Side-chain replacements in an antibody Fv modeled against a phosphotransferase IIB component

The target is the lichenan-specific phosphotransferase enzyme IIB component from Bacillota, or possibly one domain of it. The binder is an antibody Fv with a heavy chain (HC) and a light chain (LC), each numbered sequentially rather than by an antibody scheme. All complexes described here are computed models, and every binding outcome is a prediction drawn from them, not a measurement.

Target sequence: MKILLVCSGGMSTSIVVKAVEKKAAELKEDIYVEAVSTTQFEDRVKDFDVVLIAPQVKHRKQYFDEIASKYEVPTGLIEPQAYGPFGGEKIIQQAKKLLKGV

Starting design: VH: QVQLVQSGAEVKKPGSSVKVSCKASGGTIRSRAVGWVRQAPGQGLEWVGSVFALLRDINYARKFQGRVTITADKSSNIAYMELTSLRFEDTAVYYCARAGRVRDSDGNLQNSYGMAVWGQGTTVTVSS VL: QSALTQPPSASGSPGQSVTISCTGTYNDVEDFNYISWYQQHAGKVPKLMIFEVNKRPSGVPDRFSGSKSGNTASLTVSGLQAEDEADYYCSSYSKSTETYVFGGGTKLTVL

The site brings together the target's N-terminal M1, the loop residue D49, a stretch from helical S69 through the loop at E72 and P74, and the C-terminal end from L99 to V102. It mixes acidic, basic and nonpolar side chains. In the starting model, HC R30 pairs with target D49 and HC R98 with target E72, while HC D57 and LC E98 both pair with target K100. Residues prefixed HC or LC belong to the binder, and all others to the target.

Round 1. HC D57R, in CDR-H2, is predicted to diminish binding. The original aspartate forms a salt bridge with K100, whereas the arginine variant cannot be placed reliably on the target. Reversing the charge probably turns an attraction to the lysine into a repulsion. The starting design remains the running best.

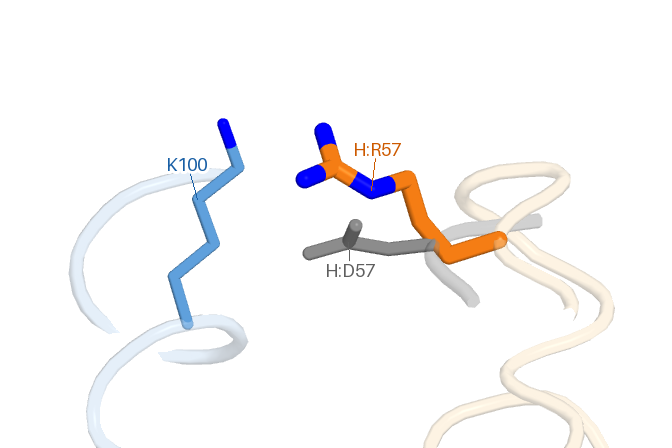
HC D57R is shown near target K100, with the old side chain in gray, the new one in orange and target residues in blue. Here and below, any dashes link polar atoms that lie close in one sampled model; the description keeps to bonds found in a majority of the models.

Round 2. The CDR-H3 replacement HC R101L is predicted to stabilize the complex. The arginine rests against P74 without forming a salt bridge, and the leucine lies against both P74 and E72. A branched hydrocarbon plausibly suits the proline ring and the nonpolar part of the glutamate, with no charge to bury. The leucine is carried forward.

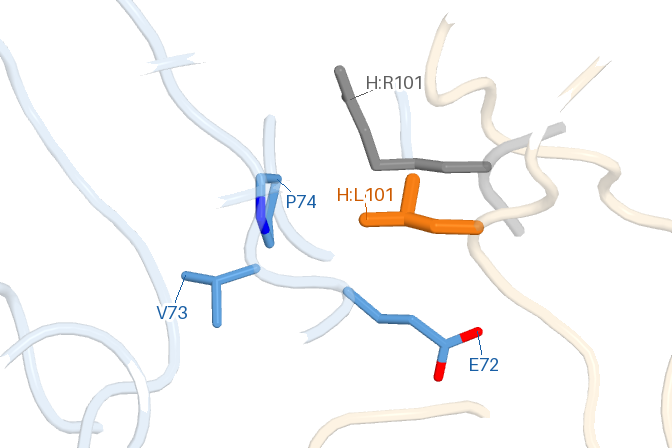
HC R101L is shown with target E72, V73 and P74.

Round 3. HC L101K is expected to hurt. The leucine's packing against E72 and P74 gives way to a model with no dependable binding arrangement. Together with round 2, this suggests that the position favors nonpolar packing over a long cationic side chain, even with an acid nearby. The leucine stays.

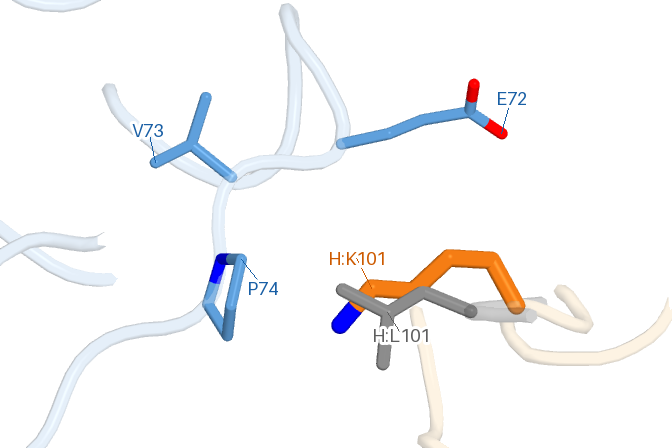
HC L101K is shown beside target E72, V73 and P74.

Round 4. HC R98N, at the base of CDR-H3, is predicted to destabilize the complex severely. The arginine makes a salt bridge with E72, and with asparagine the placement of the Fv becomes uncertain. The short, neutral amide has neither the reach nor the charge of arginine, so the result suggests that this ion pair is an anchor. The arginine is retained.

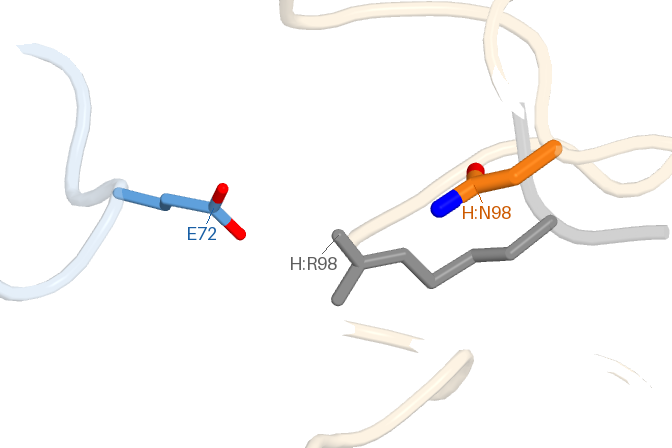
HC R98N is shown with target E72.

Round 5. Made together, HC R30Y, HC L101V, HC L109S and LC K95L are predicted to diminish binding. In the running best, HC R30 pairs with D49, HC L101 contacts E72 and P74, HC L109 lies against S69 and E72, and LC K95 only grazes V102. The variant yields no trustworthy complex. Removing a charge pair and shrinking two leucines could each be costly, but their effects cannot be separated, and the set is dropped.

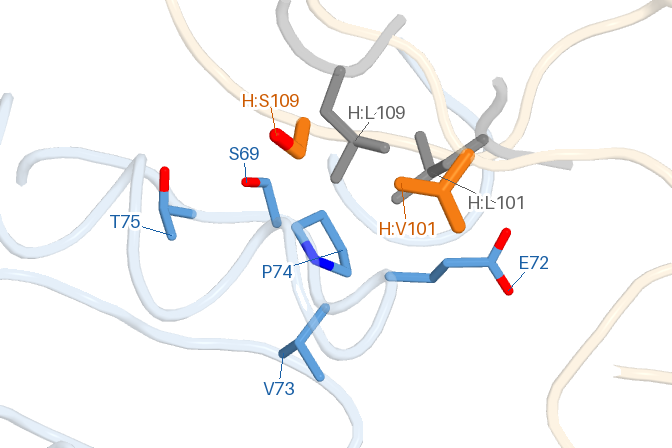
HC L109S and HC L101V are shown near target S69, E72, P74 and T75, with the variant superposed on the earlier design's pose.

Round 6. In CDR-H2, HC L54K is expected to hurt binding. The leucine sits against M1, D49 and L99, while the lysine variant has no well-defined position on the target. Although D49 offers an opposite charge, the neighboring methionine and leucine probably make a poor setting for an ammonium group. The running best is unchanged.

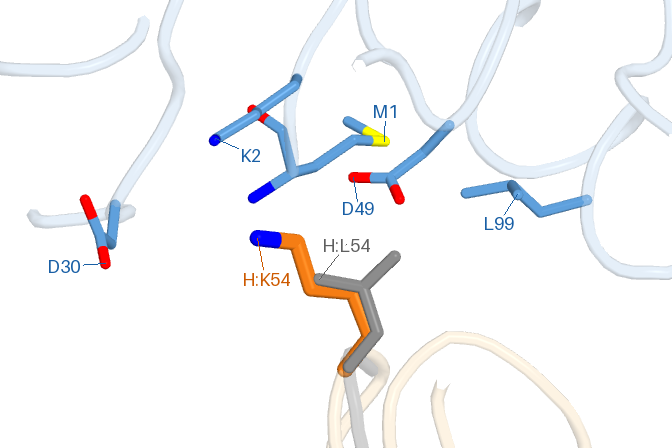
HC L54K is shown with target M1, D49 and L99, with the variant overlaid on the earlier design's pose.

Round 7. HC R103Y leaves predicted binding essentially unchanged. This CDR-H3 arginine hydrogen-bonds to S69, and the tyrosine bonds to the backbone of the same residue while also packing against it. Both side chains are large hydrogen-bond donors, which may let one stand in for the other. With no clear gain, the arginine is kept.

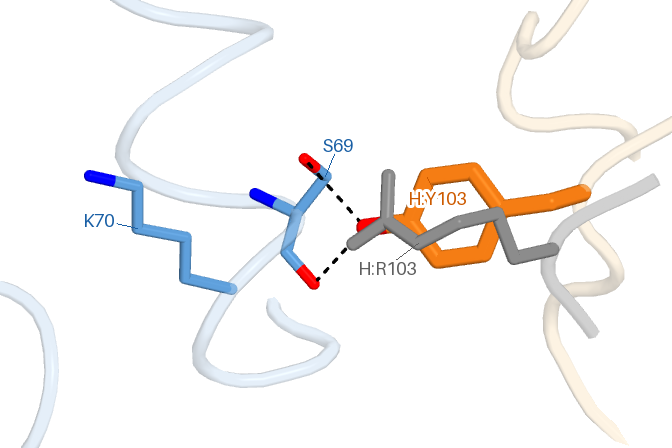
HC R103Y is shown next to target S69 and K70.

Round 8. At the same position, HC R103D is predicted to destabilize the complex. The arginine bonds to S69, but the aspartate variant does not settle into a credible pose. Unlike arginine and tyrosine, aspartate is short, anionic and normally unable to donate a side-chain hydrogen bond, and any of these differences may matter. It is not adopted.

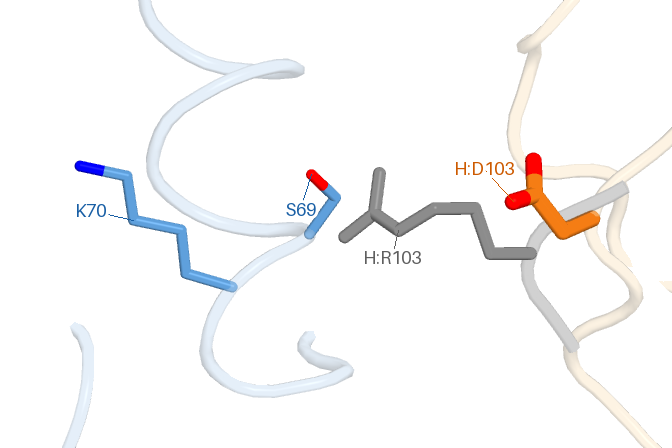
HC R103D is shown next to target S69 and K70.

Round 9. A large fall in binding is predicted for the combination of HC L54V, HC D57K, HC R103N and LC E98P. The original residues supply packing on M1, D49 and L99, a hydrogen bond to S69, and the salt bridges from both chains to K100. The variant's binding mode is unresolved. Taking away the acidic partners of K100 and putting a lysine beside it is a plausible cause, consistent with round 1, although no single replacement can be blamed. None is kept.

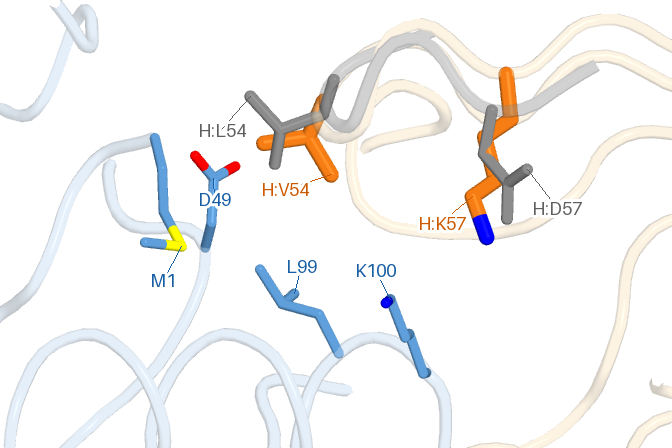
HC L54V and HC D57K are shown with target M1, D49, L99 and K100.

Round 10. HC Q110R, in CDR-H3, is predicted to boost binding greatly. The glutamine has no persistent contact with the target, whereas the arginine lies along L98 and G101 and hydrogen-bonds to the G101 backbone. Its length and charge appear well suited to the end of a helix, where carbonyl oxygens tend to be exposed.

Other contacts shift as well. HC R103 gains a salt bridge with D65 while coming close to the like-charged K61, HC R32 packs against E72, and HC N111 leaves G101. Part of the benefit may therefore come from a resettled loop. This variant becomes the running best.

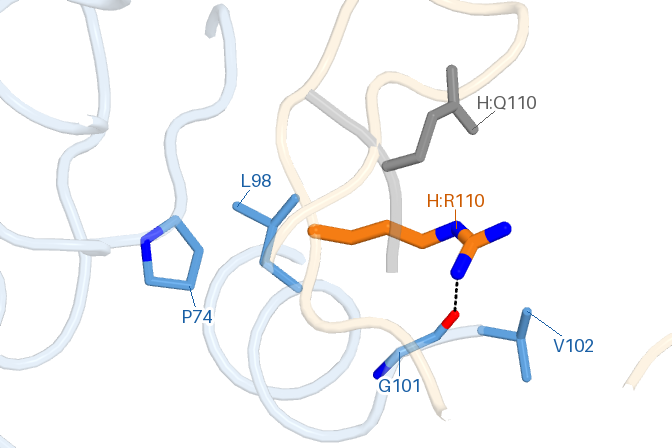
HC Q110R is shown with target L98, G101 and V102, with the old binder superposed on the new pose.

Round 11. HC D57E is predicted to make little difference to binding. The glutamate preserves the salt bridge with K100 and adds packing against it, and HC R32 gains a salt bridge with E72. Set beside round 1, this implies that the sign of the charge matters more here than side-chain length. The running best keeps its aspartate.

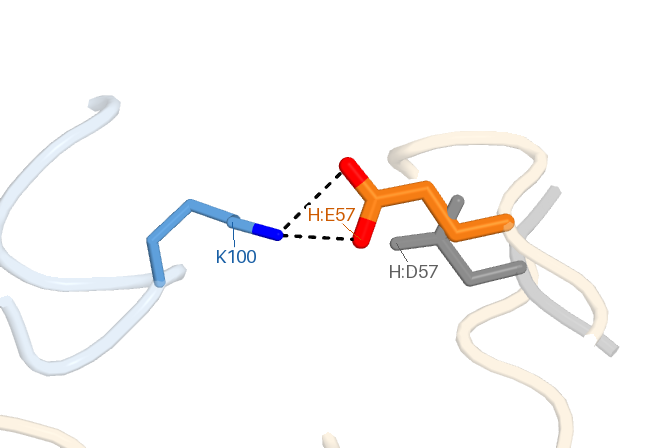
HC D57E is shown with target K100.

Round 12. HC R110Y is expected to hurt substantially. The tyrosine still packs against L98 and G101 but lacks the arginine's hydrogen bond to the G101 backbone. Bulk alone thus seems insufficient. Since neutral glutamine also fares much worse, the positive charge or the flexible reach of the guanidinium group may be what counts. The arginine stays.

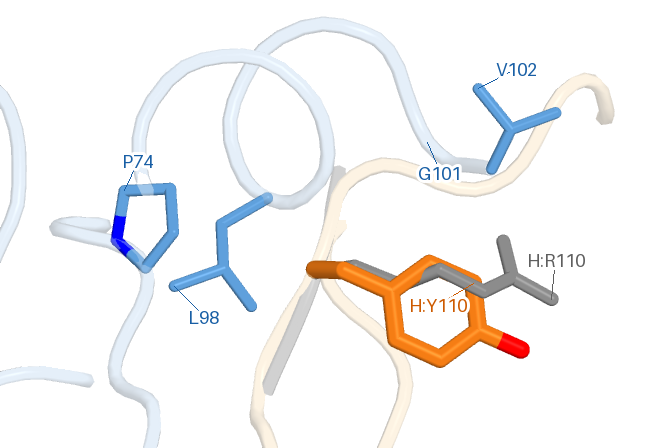
HC R110Y is shown against target L98, G101 and V102.

Round 13. Predicted stability is about the same with HC N111Y. In the running best, this CDR-H3 asparagine makes a backbone-to-backbone hydrogen bond with L98, bonds to the L99 backbone and packs on L99. The tyrosine keeps the L98 bond and the L99 packing, gives up the bond to L99, and reaches P74 and the E72 backbone.

Elsewhere, HC R32 pairs with E72, HC A99 meets V102 and HC N108 meets L98, while HC L54 loses L99 and HC R110 loses its contacts with G101. Gains and losses appear to cancel, and the asparagine is retained.

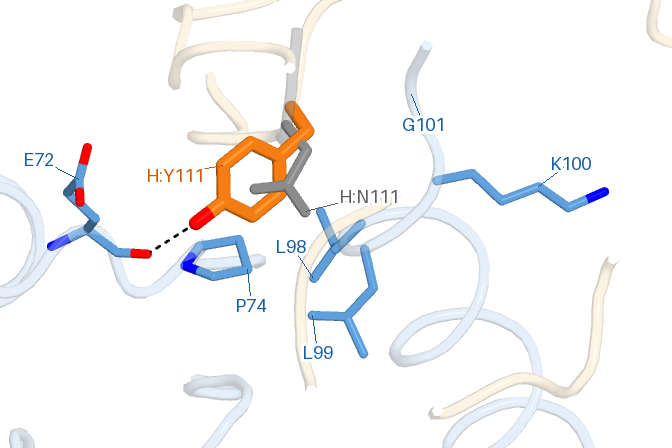
HC N111Y is shown among target E72, P74, L98 and L99.

Round 14. HC S31N, in CDR-H1, is expected to help. The serine simply rests against D49, while the asparagine keeps that contact and adds a hydrogen bond to the D49 backbone. The longer amide probably reaches a main-chain partner that the hydroxyl misses. HC R32 also gains a salt bridge with E72, and HC L54 loses contact with L99. The replacement is carried forward.

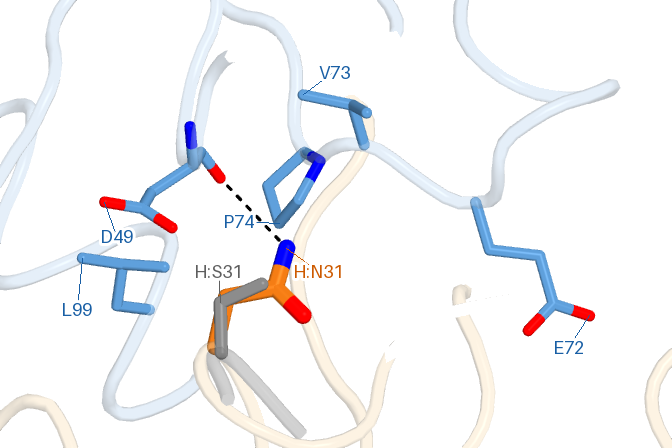
HC S31N is shown with target D49, E72 and P74.

Round 15. Jointly, HC R30K, HC L54A, HC D57E and HC Y113V are predicted to stabilize the complex. HC K30 exchanges the arginine's salt bridge with D49 for a hydrogen bond to the K46 backbone. HC A54 still touches D49 and replaces packing on M1 with a backbone-to-backbone hydrogen bond, while HC E57 maintains the pairing with K100. HC V113 only brushes K100, G101 and V102, where the tyrosine bonded to the K100 backbone and packed on the other two.

In addition, HC N31 bonds to the E72 backbone, HC F52 packs on K100 and HC L55 on M1. HC R110 loses its hydrogen bond to G101, so that bond alone is unlikely to explain rounds 10 and 12. Smaller side chains may let the loops sit closer, but the credit belongs to the set, and HC D57E was neutral by itself. All four replacements enter the running best.

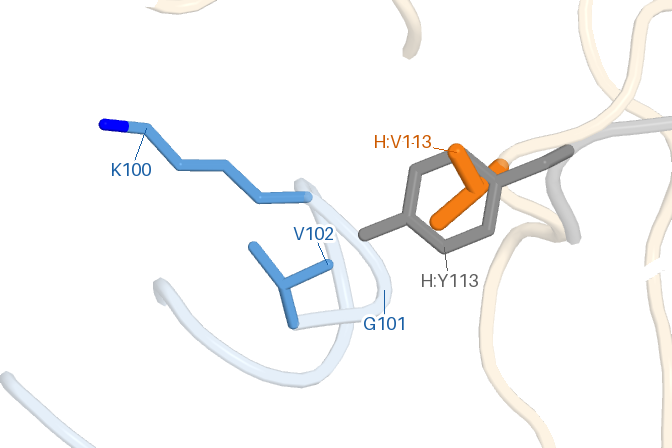
HC Y113V is shown with target K100, G101 and V102.

Round 16. Combining HC N31M, HC L101Q, HC L109M and HC N111E is predicted to diminish binding sharply. HC M31 has no steady contact, forfeiting the asparagine's bonds to the D49 and E72 backbones. HC Q101 touches E72 but loses the leucine's packing on S69 and P74. HC M109 keeps the main-chain bond with T75 but loses D65, and HC E111 keeps the L98 bond and L99 packing but no longer bonds to L99.

HC F52 also leaves L99. New contacts from HC A54 to L99, HC K74 to D49 and HC V113 to G101 apparently do not compensate. The losses at HC 31 and HC 101 agree with rounds 14 and 2, but no replacement is isolated, and the set is discarded.

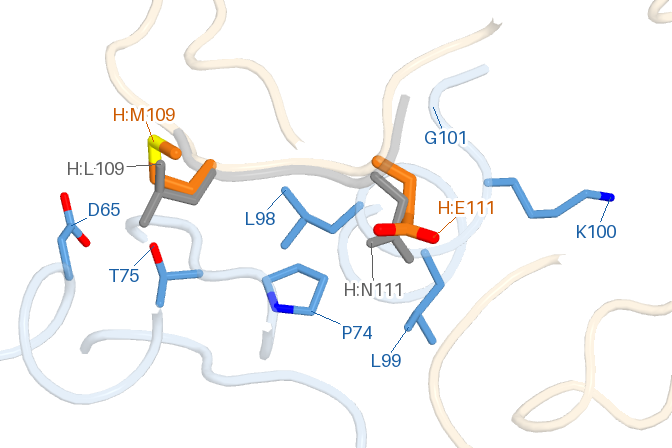
HC N111E and HC L109M are shown with target D65, T75, L98 and L99.

The best design overall is that of round 15, which carries HC R30K, S31N, L54A, D57E, R101L, Q110R and Y113V with an unchanged LC. It is predicted to bind far better than the starting design, and its interface is modeled with confidence.

Final design: VH: QVQLVQSGAEVKKPGSSVKVSCKASGGTIKNRAVGWVRQAPGQGLEWVGSVFAALREINYARKFQGRVTITADKSSNIAYMELTSLRFEDTAVYYCARAGLVRDSDGNLRNSVGMAVWGQGTTVTVSS VL: QSALTQPPSASGSPGQSVTISCTGTYNDVEDFNYISWYQQHAGKVPKLMIFEVNKRPSGVPDRFSGSKSGNTASLTVSGLQAEDEADYYCSSYSKSTETYVFGGGTKLTVL

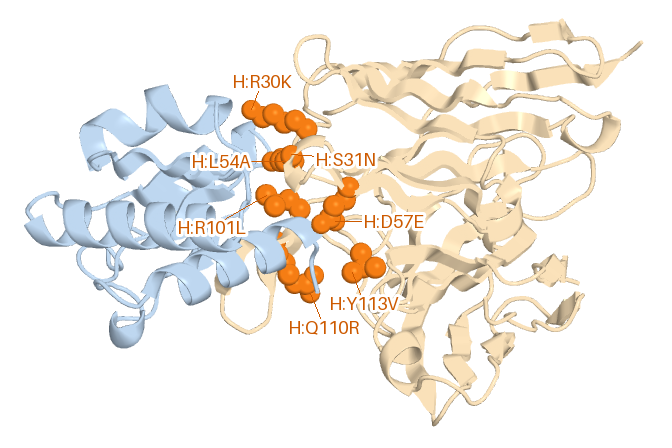
The whole final complex is shown with the target in pale blue, the binder in pale orange and the side chains that differ from the start as orange spheres.

For this target, the predictions favor matched charges at two points: arginine at HC 98 facing E72, supported by HC R32, and either acid at HC 57 facing K100, supported by LC E98. They also favor arginine at HC 110 along L98 and G101, leucine at HC 101 over P74, and asparagine at HC 31 against the D49 backbone. Main-chain hydrogen bonds from HC 54, HC 109 and HC 111 to M1, T75 and L98 reinforce the modeled interface, and the LC covers V102. HC 103 and HC 111 each tolerate tyrosine in the designs tested, and alanine at HC 54 and valine at HC 113 are supported only as part of a set.

The predictions disfavor a basic residue at HC 57, lysine at HC 54 or HC 101, aspartate at HC 103, and giving up the arginine at HC 98 or HC 110 for the neutral side chains tried there.